# A nanobody against a putative quinol monooxygenase from Sphingomonas

Target sequence: MIVITGSVTARAGSIEALRAEGLAHSMRSRAEDGCLSHRCYVDAEAPARLFFYEEWRDMAAVEAHFAHPDTPKVMAAIRNYAVASDGPTLLDATPVIR

Starting nanobody: QVQLQESGGGLVQAGGSLRLSCAASGSIKKFKKMDWDRQAPGKQRELVATITSDGKTKYADSVKGRFTISRDNAKNTVYLQMNSLKPEDTAVYYCNAEKEILRGLYGIYWGQGTQVTVSS

Predicted structure:
């Protein structure tokens, strides 16, 4: 299982637009083959920061996700509305408890 | 994580020139695209100039003929030469870059911005 994490921090006045696109991106991504979960969260300590948590079956699913025709939409939103990012981080993960 | 740092902003009289620099903490050869954007008070952020990894450039109509984007891969730096400056060029100028991390995965990185003020 591949875990992807990342965060983006919105420019002043842009958090609502960035959050709306982040939500749309997560909703579209959950319909993709090999997507096990994909969610966008607001950081409780930094309300302008969005955190993405994603679980994918394998690297083939991840590569298909990044090549997806809709991926440029969220990248354009990040470019237009964000001023900082952290990640993405990809982990090869095995659940300790099944 | 790539860090971008802009420099070269300041106060200049109309008709003057400035050269902005954007220094990257790593090799810019792997950056697919690097841009200069600007944001004036109360306005939306706008693209000013783009340079791709193969050296192709694009400019906003408002700066064509006055601004030149260039890159120096040996110094991992992108430049914006700004000539014939006008008061409407007053803005915070941001450098940003898109780097391929894995096949199909791009990271986007921003500088903190540098203020350019053009007095009439």
């Amino acid at each position: 299982m591949i875990v992807i994490t990342g965060s983006v921090t919105a420019r002043a006045g842009s958090i609502e637009a960035l959050r709306a696109e982040g939500l749309a991106h997560s909703m579209r991504s959950r319909a993709e083959d090999g997507c096990l979960s994909h969610r966008c969260y607001v950081d409780a300590e930094a309300p302008a920061r969005l955190f993405f948590y994603e679980e994918w079956r394998d690297m083939a699913a991840v590569e298909a996700h990044f090549a997806h025709p809709d991926t440029p939409k969220v990248m354009a939103a990040i470019r237009n509305y964000a001023v900082a990012s952290d990640g993405p981080t990809l982990l090869d993960a095995t659940p300790v408890i099944r | 994580q790539v860090q971008l740092q802009e420099s070269g902003g300041g106060l200049v009289q109309a008709g003057g020139s400035l050269r902005l620099s954007c220094a990257a903490s790593g090799s810019i050869k792997k950056f697919k695209k690097m841009d200069w954007d600007r944001q004036a008070p109360g306005k939306q952020r706008e693209l000013v100039a783009t340079i791709t990894s193969d050296g192709k450039t694009k400019y906003a109509d408002s700066v064509k003929g006055r601004f030149t984007i260039s890159r120096d891969n040996a110094k991992n730096t992108v430049y914006l030469q700004m000539n014939s400056l006008k008061p409407e060029d007053t803005a915070v100028y941001y450098c940003n870059a898109e780097k391929e991390i894995l096949r199909g995965l791009y990271g986007i990185y921003w500088g903190q911005g540098t203020q350019v003020t053009v007095s009439s």

The site combined a helical face of the target (F66, A67, M75, I78, R79) with a strand (V83 to D86) and the loop after it (G87, P88). At the start, the binder's D35 and E98 formed salt bridges with target R79. From the binder's CDR3, I101 rested on P88, L105 on F66 and P88, and I108 on M75, I78 and R79, while its framework W110 lay across I78, R79 and A82 to S85.

All structures and effects on binding here were computed, not measured. Numbering runs sequentially along each chain rather than by an antibody scheme. Each candidate was made from, and compared with, the best design so far, called the template.

## Around target R79 and M75

Consider K33→Q/N96→A, which neither raised nor lowered the predicted affinity. The binder's K33, in CDR1, had held a positive charge near target R79, and N96, in CDR3, had grazed the same arginine. Neither replacement kept a steady contact. Removing a like charge might have been expected to help, but the pair showed no net benefit.

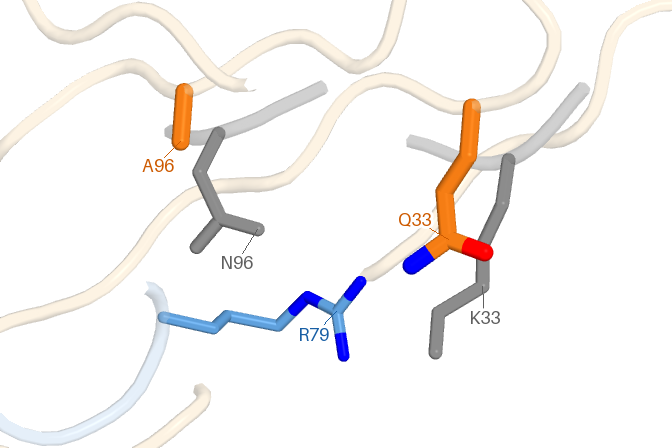
K33→Q/N96→A beside target R79, with old side chains in gray, new ones in orange and target residues in blue. Each close-up shows one of several predicted models, with close polar atoms joined by dashes; the text follows the consensus of the predictions, so the two can differ.

Y106→H made modelled binding no different. Both rings only brushed target M75, so this CDR3 position probably contributed little with either. The starting design remained the template.

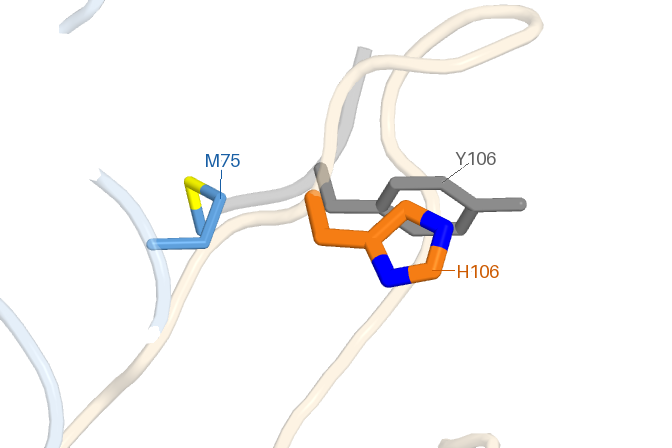
Y106→H near target M75.

## CDR3 between the target's strand and helices

G107→K improved the predicted affinity. The glycine had made no steady contact, whereas the lysine hydrogen-bonded to target S85 and to the backbone of S85 and G87. A long side chain ending in an amine suits exposed backbone carbonyls. The binder's W110 also gained a hydrogen bond to the A82 backbone, while I101 left P88 and I108 lost its backbone bond to S85. This candidate became the template.

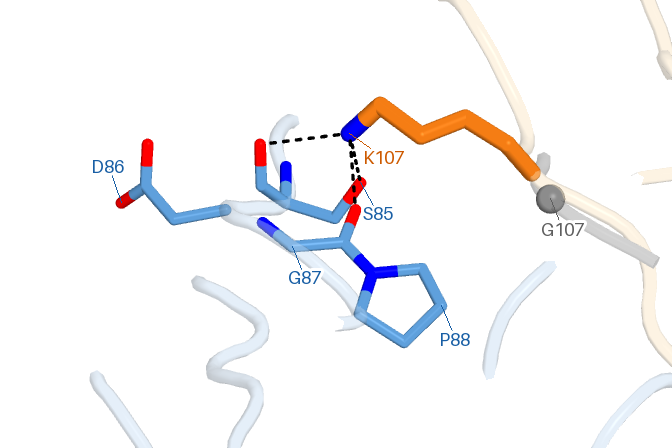
G107→K with target S85, D86, G87 and P88.

For N96→G/R103→Y, the computed verdict was destabilizing for binding. The binder lost its faint touch on R79 at position 96, and the tyrosine settled on target A67, where R103 had only skimmed F66. Other contacts appeared too, including I101 on P88, so the contacts did not explain the decline, and neither edit could be singled out.

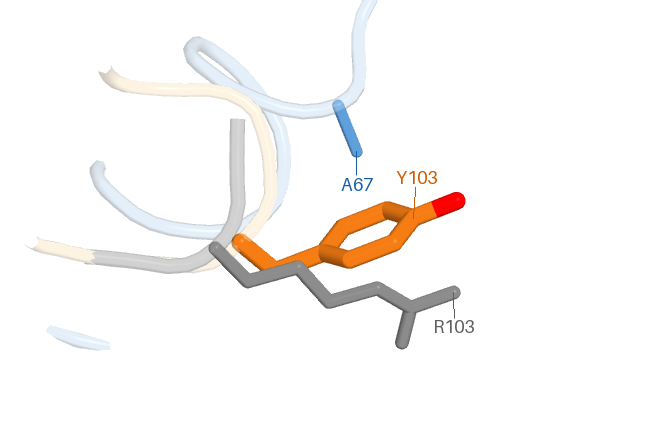
R103→Y beside target A67.

All told, the N96→D/G104→Y candidate was predicted to bind no differently. The aspartate formed a salt bridge with target R79, but the binder's framework D37 lost its own, so one acid may simply have replaced another. The tyrosine lay against F66 and A67, where glycine had hardly reached F66 and T71, without a net gain for the pair.

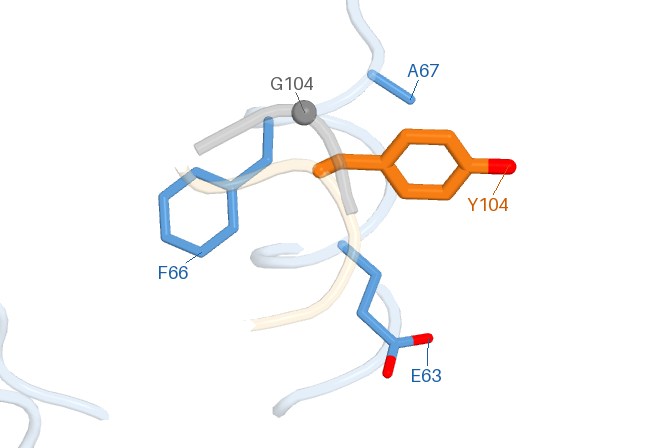
G104→Y with target E63, F66 and A67.

The modelled grip of N96→D/L105→Y neither tightened nor loosened. D96 again paired with target R79, this time as the binder's D35 stopped packing against it. Y105 kept the leucine's contacts with F66 and P88 and added M75. That hydrophobic patch apparently had room for a ring.

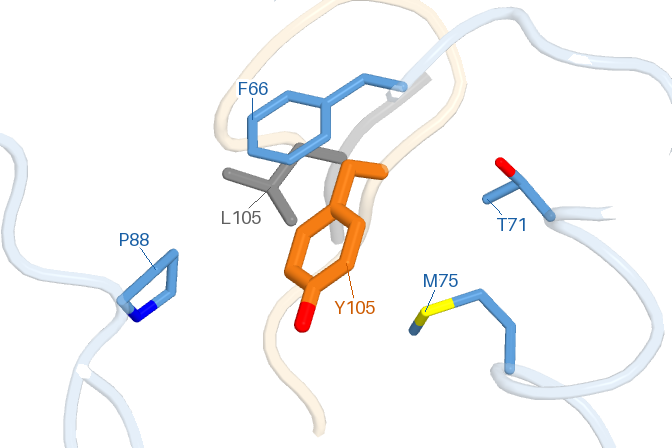
L105→Y among target F66, T71, M75 and P88.

With L105→R/K107→G, predicted affinity fell relative to the template. The arginine still lay on target F66 and P88 and reached M75, but the glycine gave up the hydrogen bonds to S85 and G87. Undoing the earlier gain at 107 was a likely cause, though a charge on a hydrophobic patch may have added to the cost.

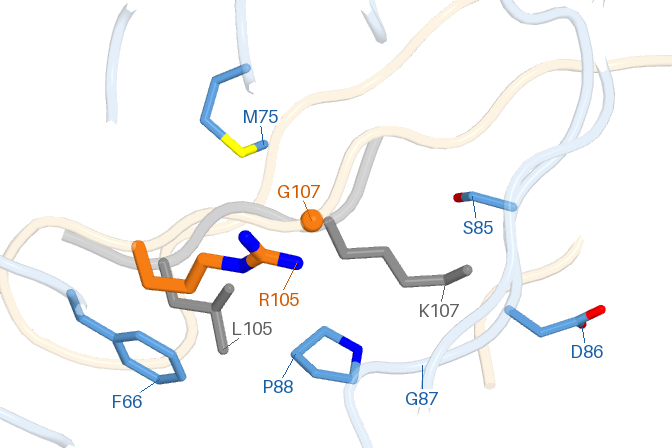
L105→R/K107→G with target F66, M75 and S85 to P88.

L105→V made predicted binding weaker. The shorter, branched valine kept target F66 but traded P88 for L90, and the binder's K107 lost hydrogen bonds to S85 and the G87 backbone. Leucine's reach may have helped hold the loop where the lysine could bond. The template still carried only G107→K.

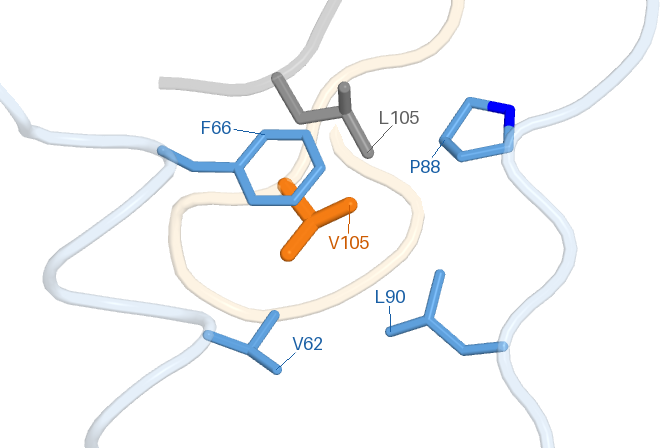
L105→V with target V62, F66, P88 and L90.

## The helical face

I108→L left the computed affinity as it was. Leucine covered the same target residues, M75, I78 and R79, although the binder's D37 lost its salt bridge to R79. The surface seemed indifferent to branching in an aliphatic side chain of this size.

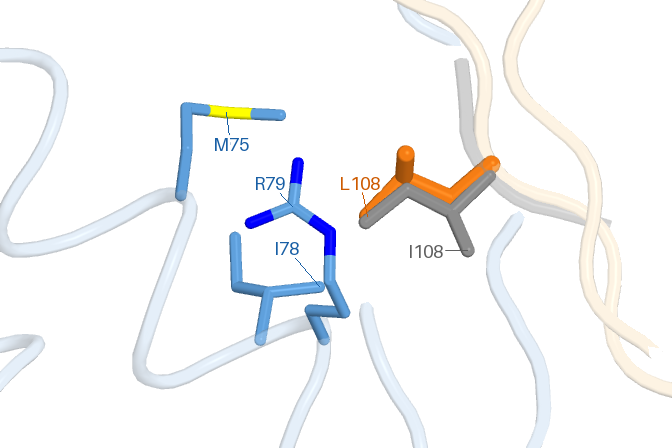
I108→L against target M75, I78 and R79.

R103→W was judged destabilizing for binding in the prediction. The tryptophan leaned on target E63, in place of the arginine's slight contact with F66. Exchanging a positive charge for a bulky ring near an acid may have been unfavorable, although R103 had shown no salt bridge there. Both candidates with an aromatic at 103 had now fallen behind.

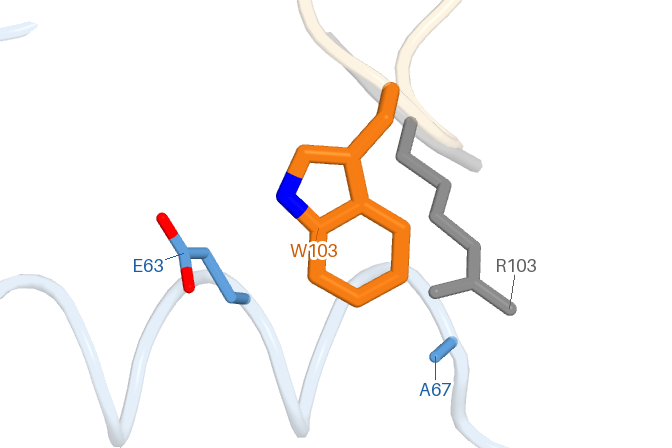
R103→W near target E63 and A67.

Overall, the E98→D candidate was expected to bind much as the template did. The shorter CDR3 acid kept the salt bridge to target R79, whose flexible side chain could presumably accommodate either length.

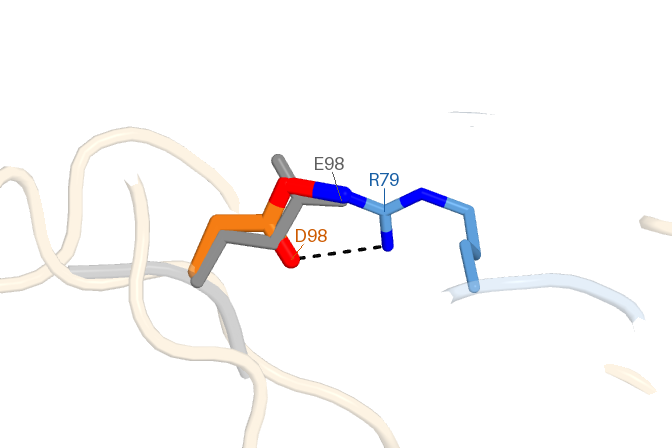
E98→D with target R79.

With G104→N, the predicted grip tightened. Asparagine packed against target F66 and A67, where glycine had offered almost nothing, and the binder's I101 returned to P88. Tyrosine had made the same contacts without a gain, albeit alongside N96→D, so packing alone was an incomplete explanation. The smaller, polar side chain may have suited the loop's shape better. G104→N joined G107→K in the template.

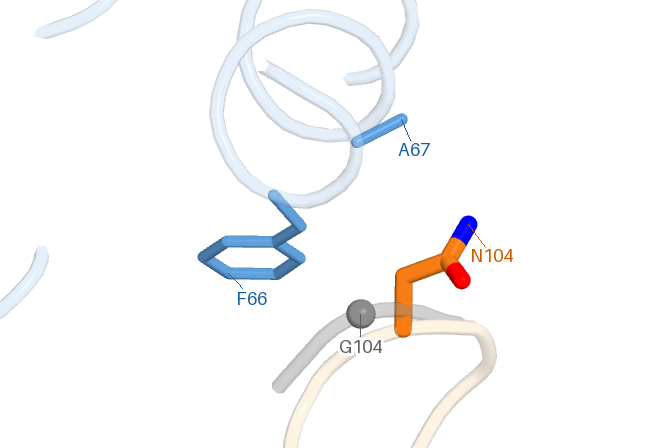
G104→N beside target F66 and A67.

## From target P88 across to M75

Consider L105→V/K107→L, which lowered the predicted affinity sharply. Valine retained target F66 and P88, but leucine could not make the lysine's hydrogen bonds and merely grazed G87 and P88. The binder's Y106 moved onto M75. Valine alone had hurt an earlier template, and losing the polar tip at 107 plausibly compounded the damage.

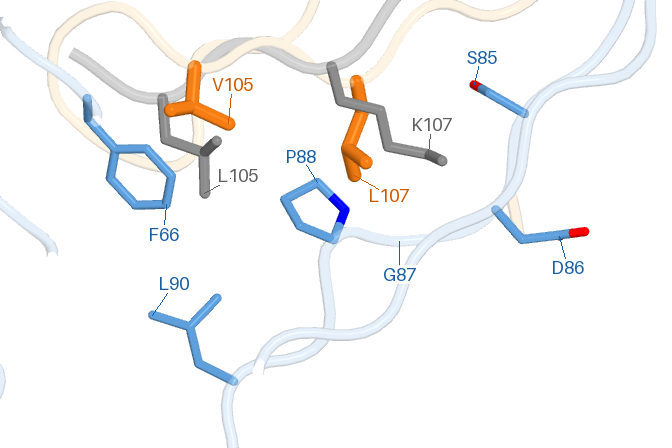
L105→V/K107→L with target F66, S85 to P88, and L90.

I101→L/I108→F made modelled binding stronger. L101 sat on target P88 just as isoleucine had. F108 covered M75, I78 and R79, whereas I108 in this template had packed on only M75 and R79. A broad ring suits methionine, isoleucine and the aliphatic stem of arginine, though this pair alone could not assign the credit. Both edits entered the template.

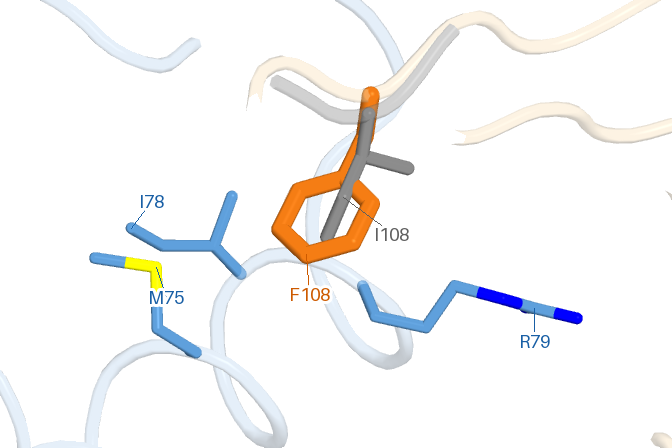
I108→F against target M75, I78 and R79.

L102→Y/L105→Y left the predicted affinity about where it was. Y102 packed on target E63, F66 and A67, where leucine had only brushed M59, F66 and L90, and Y105 again added M75. Meanwhile the binder's N104 lost F66, so the rings may have redistributed the packing more than they improved it.

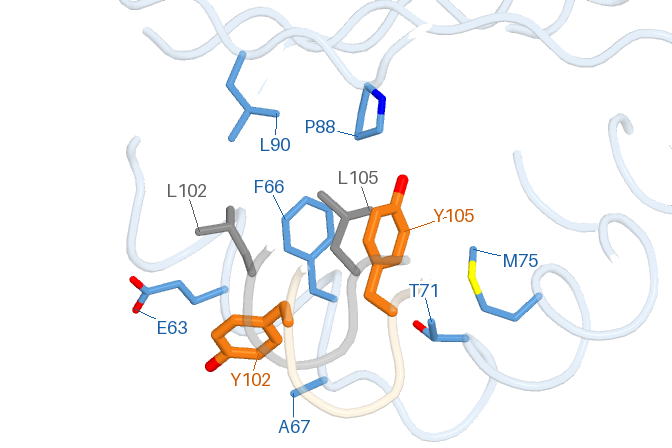
L102→Y/L105→Y with target E63, F66, A67, M75 and P88.

The reversion L101→I came out neutral for computed binding. Either isomer rested on target P88, which pointed to F108 as the source of the gain from I101→L/I108→F. The template kept L101.

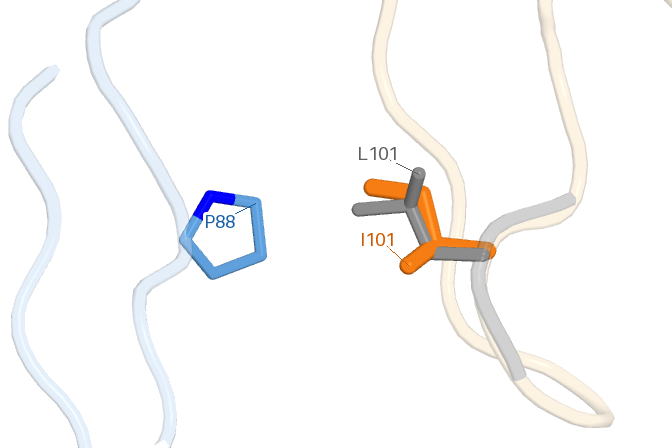
L101→I beside target P88.

All told, the R103→P/L105→Y candidate was predicted to bind more weakly. Proline, like arginine, scarcely met target F66. Y105 spanned F66, M75 and P88, and the binder's N104 again lost F66. Because Y105 had been tolerated in other pairings, proline was the likelier cause. It might have constrained the loop, but like tyrosine and tryptophan it also removed the positive charge at 103.

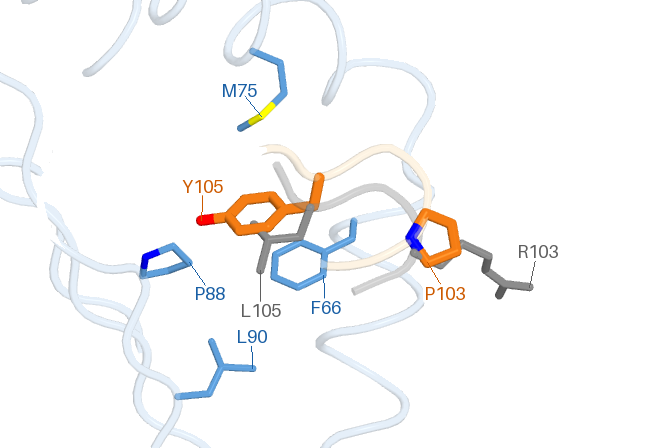
R103→P/L105→Y with target F66, M75, P88 and L90.

With F108→G, the modelled grip loosened. The packing on target M75, I78 and R79 vanished, leaving only a glancing contact with S85. This supported the idea that the helix needed a substantial hydrophobic side chain over it.

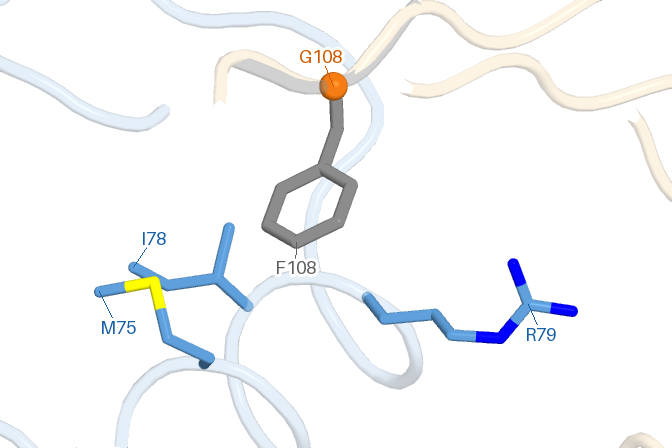
F108→G facing target M75, I78 and R79.

Consider K107→Q, which lowered the predicted affinity. Glutamine kept the hydrogen bond to the target's G87 backbone but lost the one to S85. Polarity alone was apparently not enough, and lysine's length, charge or both seemed to matter.

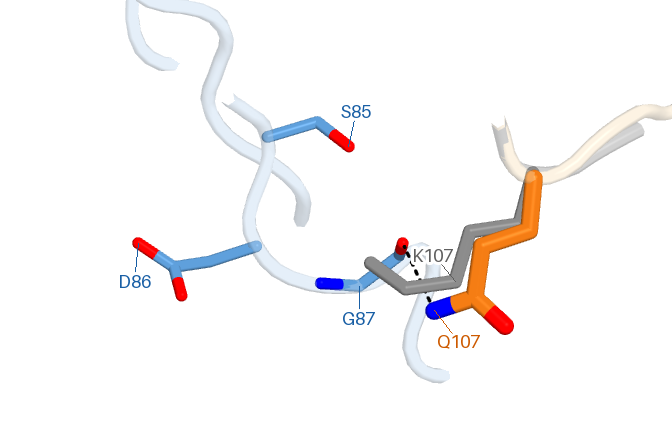
K107→Q with target S85, D86 and G87.

## The whole interface

The best design carried I101→L/G104→N/G107→K/I108→F. It was predicted to bind far better than the starting nanobody, with moderate confidence in the modelled interface.

Final nanobody: QVQLQESGGGLVQAGGSLRLSCAASGSIKKFKKMDWDRQAPGKQRELVATITSDGKTKYADSVKGRFTISRDNAKNTVYLQMNSLKPEDTAVYYCNAEKELLRNLYKFYWGQGTQVTVSS

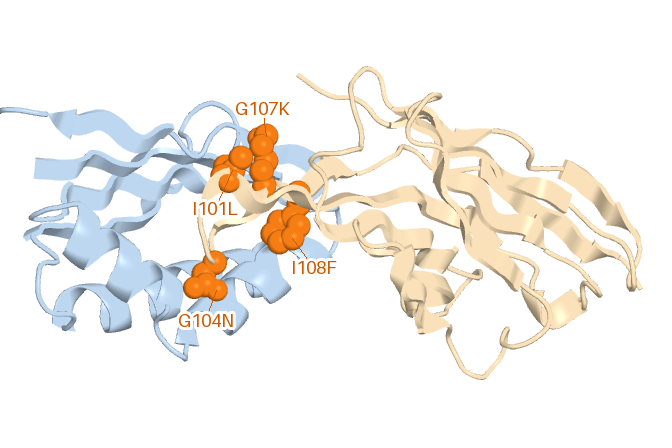
The final complex, with the target in pale blue, the binder in pale orange and the side chains that differ from the start as orange spheres.

The predictions favored a binder that combined hydrogen bonds to the target's strand and loop with hydrophobic cover over its helices. At binder position 107, they preferred lysine, reaching target S85 and the G87 backbone, to glycine, glutamine or leucine. At 108 they favored phenylalanine over M75, I78 and R79, and at 104 asparagine against F66. Leucine at 105 bridged F66 and P88, with tyrosine tolerated, and either leucine or isoleucine served at 101. The binder's W110 lay along the strand and its D35 and D37 paired with target R79, although none of these was varied.

The predictions argued against valine at 105, glycine at 108 and replacing K107. They also favored keeping R103, since every candidate that changed it fared worse despite how little it touched. Adding an acid near R79 or tyrosines around F66 brought no predicted gain in the combinations tried, so a new contact was not in itself a sign of a better design.